# Side-chain swaps in a nanobody against protease La

The target sequence, from the bacterial DNA-binding ATP-dependent protease La: MECSVVGYLADFKLRESSMNPERSERIEIPVLPLRDVVVYPHMVIPLFVGREKSIRCLEAAMDHDKKIMLVAQKEASTDEPGVNDLFTVGTVASILQMLKLPDGTVKVLVEGLQRARISALSDNGEHFSGESGVSRLAGD

The starting nanobody: QVQLVESGGGLVQPGRSLRLSCAASGYDSRGKSMAWYRQAPGKQRELVASIGFLGTKKYADSVKGRFTISRDNGKNTVYLQMNSLKPEDTAVYYCNVGRGSYWGQGTQVTVSS

Here is the predicted structure of the unmutated complex.
Amino acid sequence: MECSVVGYLADFKLRESSMNPERSERIEIPVLPLRDVVVYPHMVIPLFVGREKSIRCLEAAMDHDKKIMLVAQKEASTDEPGVNDLFTVGTVASILQMLKLPDGTVKVLVEGLQRARISALSDNGEHFSGESGVSRLAGD
Amino acid sequence: QVQLVESGGGLVQPGRSLRLSCAASGYDSRGKSMAWYRQAPGKQRELVASIGFLGTKKYADSVKGRFTISRDNGKNTVYLQMNSLKPEDTAVYYCNVGRGSYWGQGTQVTVSS
């Protein structure tokens, strides 16, 4: 699946969540597997999404403040990965723009926000989901 | 703030149709999934139908073929066309936005002779 830029980013809003230092946050977030591309913080990249499970993941992310976890598959050739086929370190990203094409493929523009580790990865039958702490991975 | 305004409920005879509408207002609610749930007396709330921003639809088995969910993203409104209504469809129907983030007050649908 190849990504291409399909539109000009016209408007997006960065939404600041409540900052409460006493909150212990275990965030459940939709998880999108990528075959062999790694998205880094501040990287803006278009993605081309055709798998039905991945499209459902995008819809769930729209309900989760446009946030999505991007993780690599352990093997790029896996067409229908299970939980054990995914790495557990990835990038929390924001969905900036999304366009459904006539052939059903979705072009989505994402911006990487921060690297994160998924502590609990699951498959709910609709899409992958993960629990993650709001933390930055060490850059070493 | 998100506000959900439901309409279209009422009392109808078996075999008839109703169309429910739910208009969501609030700038930040656009782009979210929308759904209809229902709760009959003494029963738990159950999903009836949902529709994602990209148009992906899901129906409870008990309503497949009889109910149709649709949305108008320009009006931020979700509809439920309920055909061939049965007494078992009697319930309070709730509009839901954002996979449980926002709920309407509910509208009563009663199917009775």

The target site includes helical residues from Ile55 to Asp63, strand residues Met98, Lys100 and Val106, and loop residues Asp65 and Glu126. Below, target residues are labelled as such; all others are the nanobody's, numbered sequentially rather than by an antibody scheme. Every structure and outcome here is computed, and none has been checked by experiment.

Each round is compared with the working design, the best so far, and swaps carry forward only where stated.

## Round 1

In CDR2, Phe53 rests on target Met98. Leu54 touches target Glu59, Met98 and Val106, and its backbone hydrogen-bonds to target Glu59 and Lys100. Does p.Phe53Lys + p.Leu54Asp cost any binding?

Prediction: Yes, a great deal. No reliable binding pose emerges, probably because charged side chains suit this largely nonpolar patch poorly.

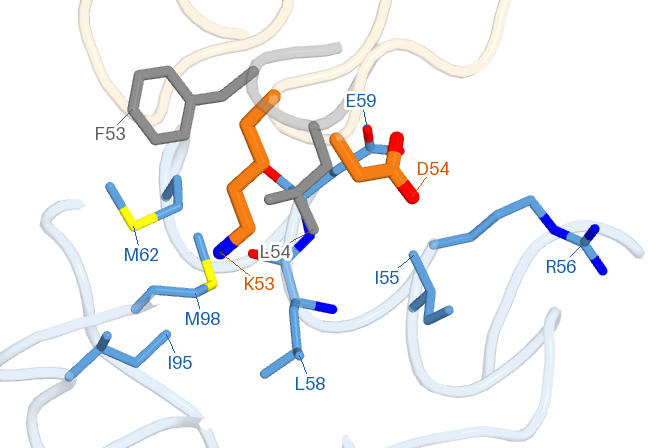
p.Phe53Lys + p.Leu54Asp overlaid on the earlier pose, with old side chains gray, new ones orange, and target residues, including Glu59 and Met98, blue. Throughout, dashed lines are the polar contacts of just the one model drawn; the text counts only contacts that most of the models share.

## Round 2

Arg30 in CDR1 has no lasting contact, and Gly98 in CDR3 grazes target Asp63. What happens to binding with p.Arg30Ser + p.Gly98Arg?

Prediction: Binding increases, and both swaps are kept. Arg98 lies against target Asp63, hydrogen-bonds to that residue's backbone and forms a salt bridge with target Asp65. In CDR2, Thr56 settles against target Arg56, and Lys58 against target Glu126. Ser30 finds no steady partner, so Arg98's charge pairing is the likelier cause, though it is not tested alone.

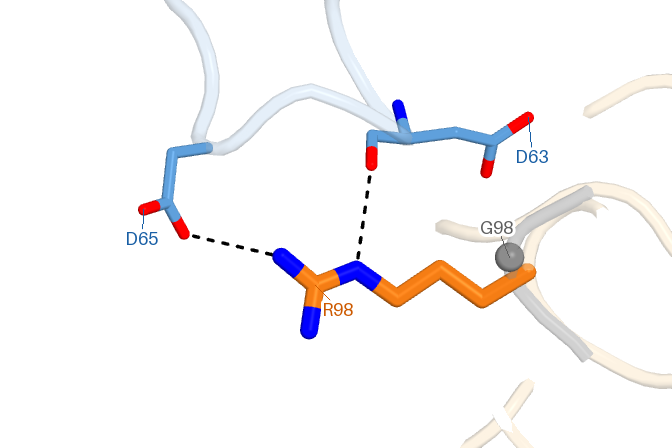
p.Gly98Arg beside target Asp63 and Asp65.

## Round 3

Ser33 in CDR1 hydrogen-bonds to target Asp63 through backbone and side chain, while Phe53 and Leu54 cover the nonpolar patch. How is binding affected by p.Ser33Asn + p.Phe53Tyr + p.Leu54Ile?

Prediction: Very negatively, leaving no dependable pose. The longer Asn or differently branched Ile may spoil a close fit, but the effects are entangled.

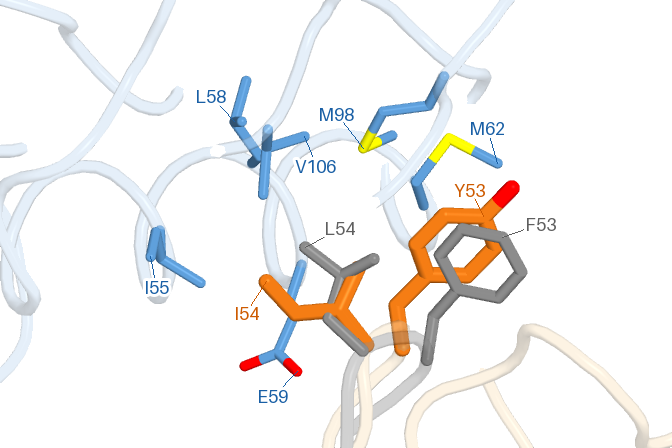
p.Phe53Tyr + p.Leu54Ile on the earlier pose, near target Met62, Met98 and Val106.

## Round 4

Phe53 leans on target Met98. Does p.Phe53Tyr alone hurt or help binding?

Prediction: Neither, so Phe stays. Tyr53 touches target Met62 and Met98, suggesting that either ring serves. This points to the other swaps, or the combination, as the trouble in round 3.

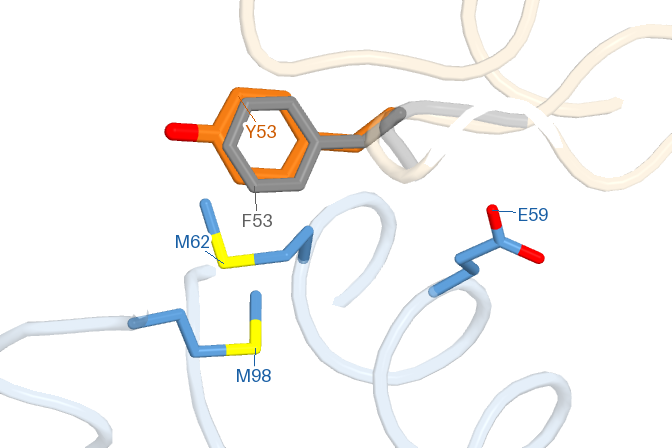
p.Phe53Tyr with target Glu59, Met62 and Met98.

## Round 5

Lys57 in CDR2 only brushes target Arg56. Does p.Lys57Arg compromise recognition of the target?

Prediction: No, recognition is essentially unaffected, and Lys stays. Arg57 hydrogen-bonds to target Arg56 through its own backbone, which presumably needs no particular side chain.

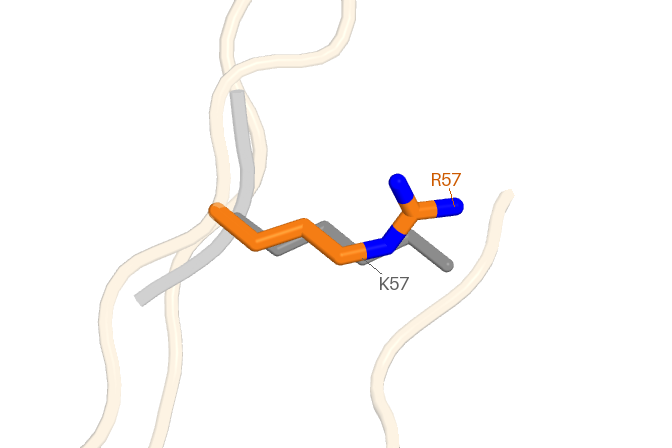
p.Lys57Arg, with no target residue close enough to draw.

## Round 6

The backbone of Gly55 in CDR2 hydrogen-bonds to target Glu59, and Arg98 engages target Asp63 and Asp65. Does p.Gly55Ser + p.Arg98Tyr cost any binding?

Prediction: Yes, the loss is large, and the nanobody cannot be placed with confidence. Tyr cannot form the salt bridge, and Ser may strain a turn suited to glycine; either could be responsible.

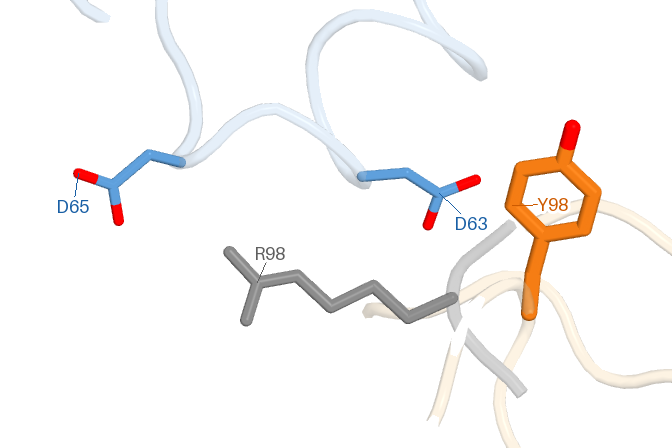
p.Arg98Tyr beside target Asp63 and Asp65.

## Round 7

Gly31 in CDR1 scarcely reaches target Met62. What happens to binding with p.Gly31Lys?

Prediction: Binding decreases sharply, with no convincing pose. A charge beside the nonpolar methionine may be unwelcome.

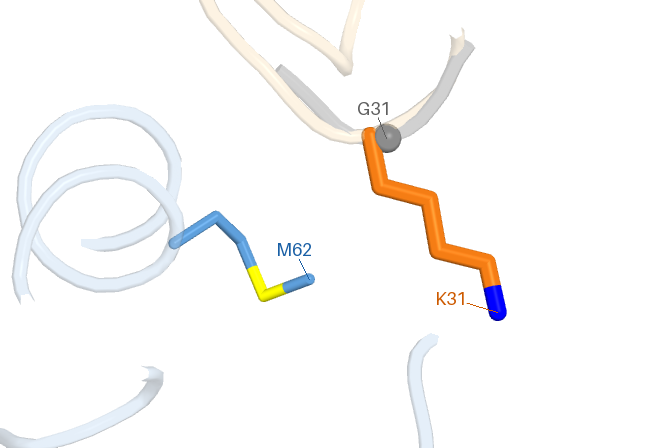
p.Gly31Lys next to target Met62.

## Round 8

Thr56 touches target Arg56 and hydrogen-bonds to target Glu59, while Arg98 pairs with target Asp65. How is binding affected by p.Thr56Tyr + p.Arg98Lys?

Prediction: Very negatively, and the pose becomes uncertain. Tyr may be too long to reproduce Thr's hydrogen bond, while Lys keeps Arg's charge but has fewer hydrogen-bonding options. Neither swap can be singled out.

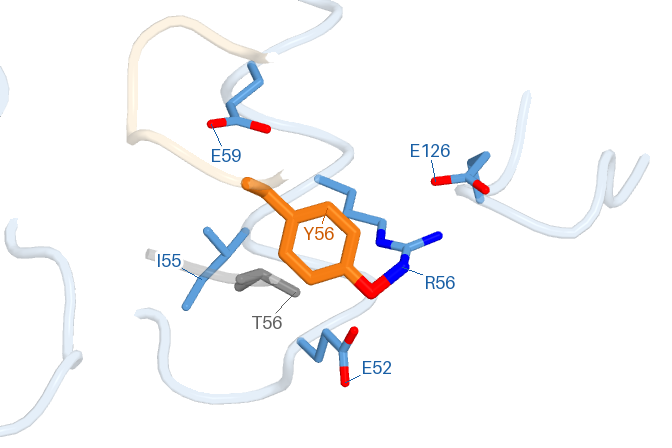
p.Thr56Tyr among target Ile55, Arg56 and Glu59.

## Round 9

Lys32 in CDR1 hydrogen-bonds to the backbone of target Met62, Gly52 in CDR2 skims target Glu59, and Leu54 sits in the nonpolar patch. Does p.Lys32Val + p.Gly52Ile + p.Leu54Asn hurt or help binding?

Prediction: It hurts badly, and no trustworthy complex emerges. A lost hydrogen bond, crowding at position 52 and polarity at 54 could all contribute.

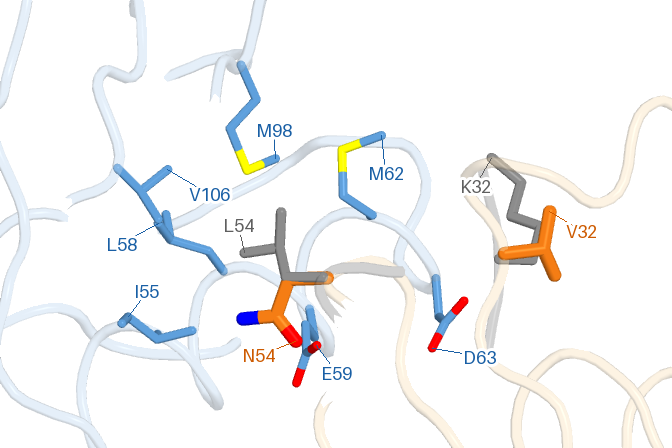
p.Lys32Val + p.Leu54Asn on the earlier pose, near target Glu59, Met62 and Val106.

## Round 10

Thr56 lies against target Arg56, with both backbone and hydroxyl hydrogen-bonded to target Glu59. Does p.Thr56Ser compromise recognition?

Prediction: No, recognition improves, and Ser56 joins the working design. It keeps those contacts, and Leu54 now also reaches target Leu58. Shedding a methyl group while retaining the hydroxyl may let the loop sit closer.

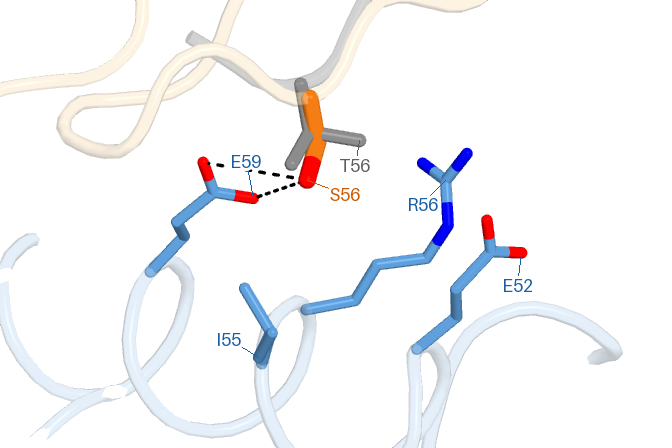
p.Thr56Ser among target Ile55, Arg56 and Glu59.

## Round 11

Lys32 bonds to the backbone of target Met62, and Phe53 touches target Met98. Arg99 in CDR3 rests on target Ala60 and Asp63, forming a salt bridge with the latter. Does p.Lys32Phe + p.Phe53Met + p.Arg99Trp cost any binding?

Prediction: Yes, a great deal, with no clear pose remaining. Removing positive charges near an acidic surface is a plausible cause, as is losing the ring at 53.

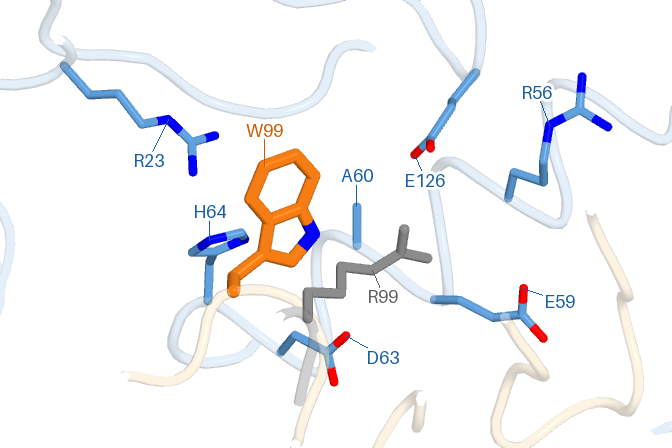
p.Arg99Trp near target Glu59, Ala60 and Asp63.

## Round 12

Ser29 in CDR1 makes no consistent contact. What happens to binding with p.Ser29Ala?

Prediction: Binding stays about level, and the swap is set aside. Ala29 has no steady partner either. Contacts from Ser56 and the Lys57 backbone to target Arg56 disappear, suggesting that they matter little.

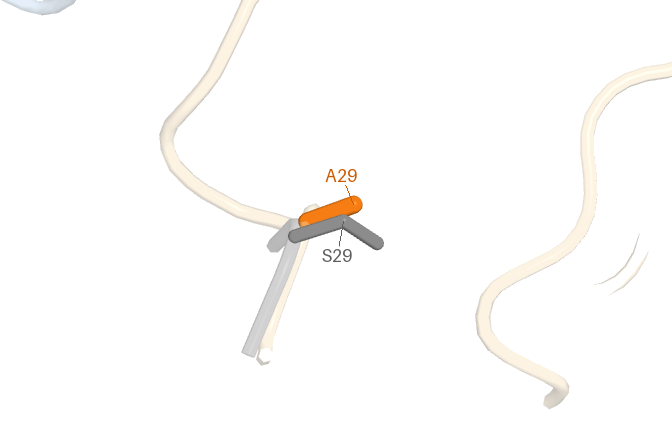
p.Ser29Ala, with no target residue near enough to show.

## Round 13

Ser29 lacks a steady partner, Gly31 grazes target Met62 and Asp63, and Ser33 hydrogen-bonds to target Asp63. How is binding affected by p.Ser29Ala + p.Gly31Tyr + p.Ser33Thr?

Prediction: Positively, and all three are kept. Tyr31 lies on target Met62, Thr33 preserves the hydrogen bonds, and Ala29 remains uninvolved. Phe53 gains contact with target Glu59 and Met62, while Leu54 leaves target Met98 and Lys57 loses its backbone bond to target Arg56. A ring at 31 may suit methionine better than Lys does, though Tyr's contribution is not isolated.

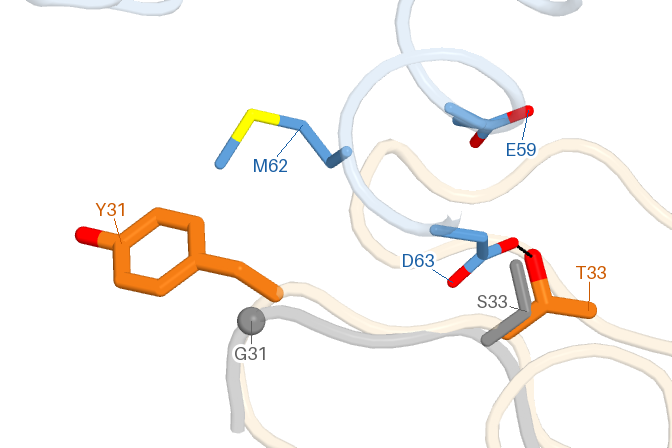
p.Gly31Tyr + p.Ser33Thr with target Glu59, Met62 and Asp63.

## Round 14

Phe53 now touches target Glu59, Met62 and Met98, and Leu54 nestles among target Ile55, Leu58, Glu59 and Val106. Does p.Phe53Leu + p.Leu54Asn hurt or help binding?

Prediction: It hurts severely, leaving no credible pose. Together, losing the ring and adding a polar amide probably undermine the nonpolar packing.

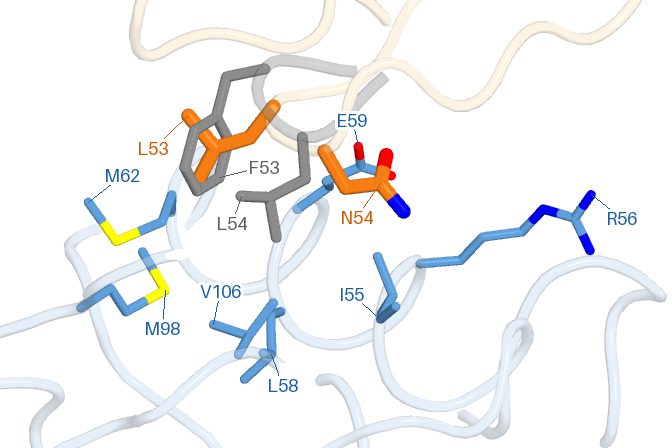
p.Phe53Leu + p.Leu54Asn on the earlier pose, near target Leu58, Met62 and Met98.

## Round 15

Phe53 spans target Glu59, Met62 and Met98. Does p.Phe53Ile compromise recognition?

Prediction: Yes, recognition weakens. Ile53 hardly reaches those residues. Tyr31 gains contact with target Lys66 and Leu54 with target Met98, but Lys32 and Arg98 lose their bonds to the target backbone, and the salt bridge to target Asp65 breaks. Nonpolar character seems insufficient without the ring's reach.

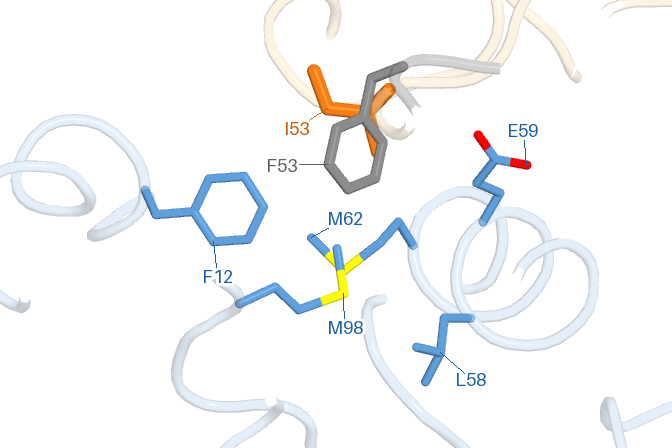
p.Phe53Ile with target Glu59, Met62 and Met98.

## Round 16

Leu54 fits against target Ile55, Leu58, Glu59 and Val106. Does p.Leu54Arg cost any binding?

Prediction: Yes, the loss is large, with no reliable pose. A long, charged side chain probably fits this mostly nonpolar spot poorly, especially near target Lys100.

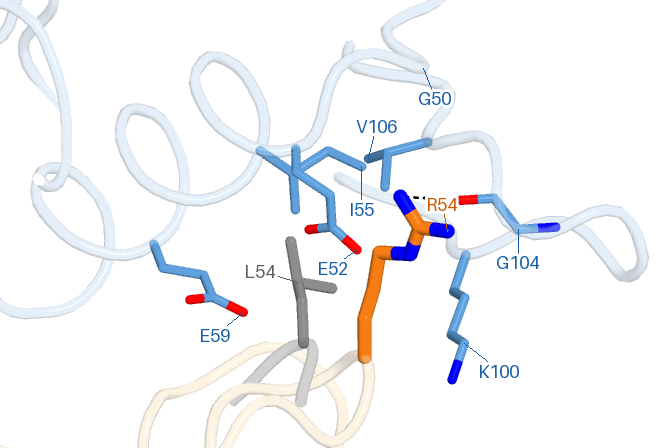
p.Leu54Arg among target Ile55, Glu59, Lys100 and Val106.

## What this target wants

The best design comes from round 13, carries p.Ser29Ala + p.Arg30Ser + p.Gly31Tyr + p.Ser33Thr + p.Thr56Ser + p.Gly98Arg, and is predicted to bind far better than the start, with a confidently modelled interface.

Its sequence: QVQLVESGGGLVQPGRSLRLSCAASGYDASYKTMAWYRQAPGKQRELVASIGFLGSKKYADSVKGRFTISRDNGKNTVYLQMNSLKPEDTAVYYCNVRRGSYWGQGTQVTVSS

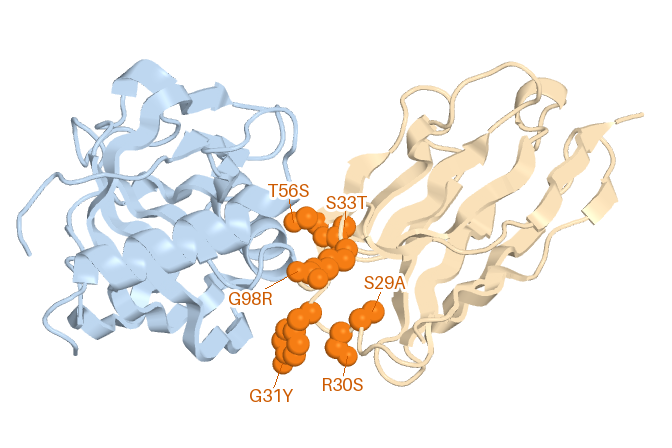
The final complex, with the target pale blue, the nanobody pale orange, and side chains that differ from the start as orange spheres.

The predictions favor a nonpolar center: an aromatic ring at 53 against target Met62 and Met98, Leu54 among target Ile55, Leu58 and Val106, and probably Tyr31 on target Met62.

Around it, they favor small hydroxyl-bearing residues, Ser56 for target Glu59 and Thr or Ser at 33 for target Asp63, supported by hydrogen bonds from Lys32 and the backbone of residues 54 to 56. Positive side chains complete the interface, with Lys58, Arg98 and Arg99 pairing with target Glu126, Asp65 and Asp63, respectively.

Single swaps argue against Lys at 31, Ile at 53 and Arg at 54. Combined swaps suggest, less firmly, avoiding bulk at 52, 55 and 56 and keeping Lys32, Arg98 and Arg99.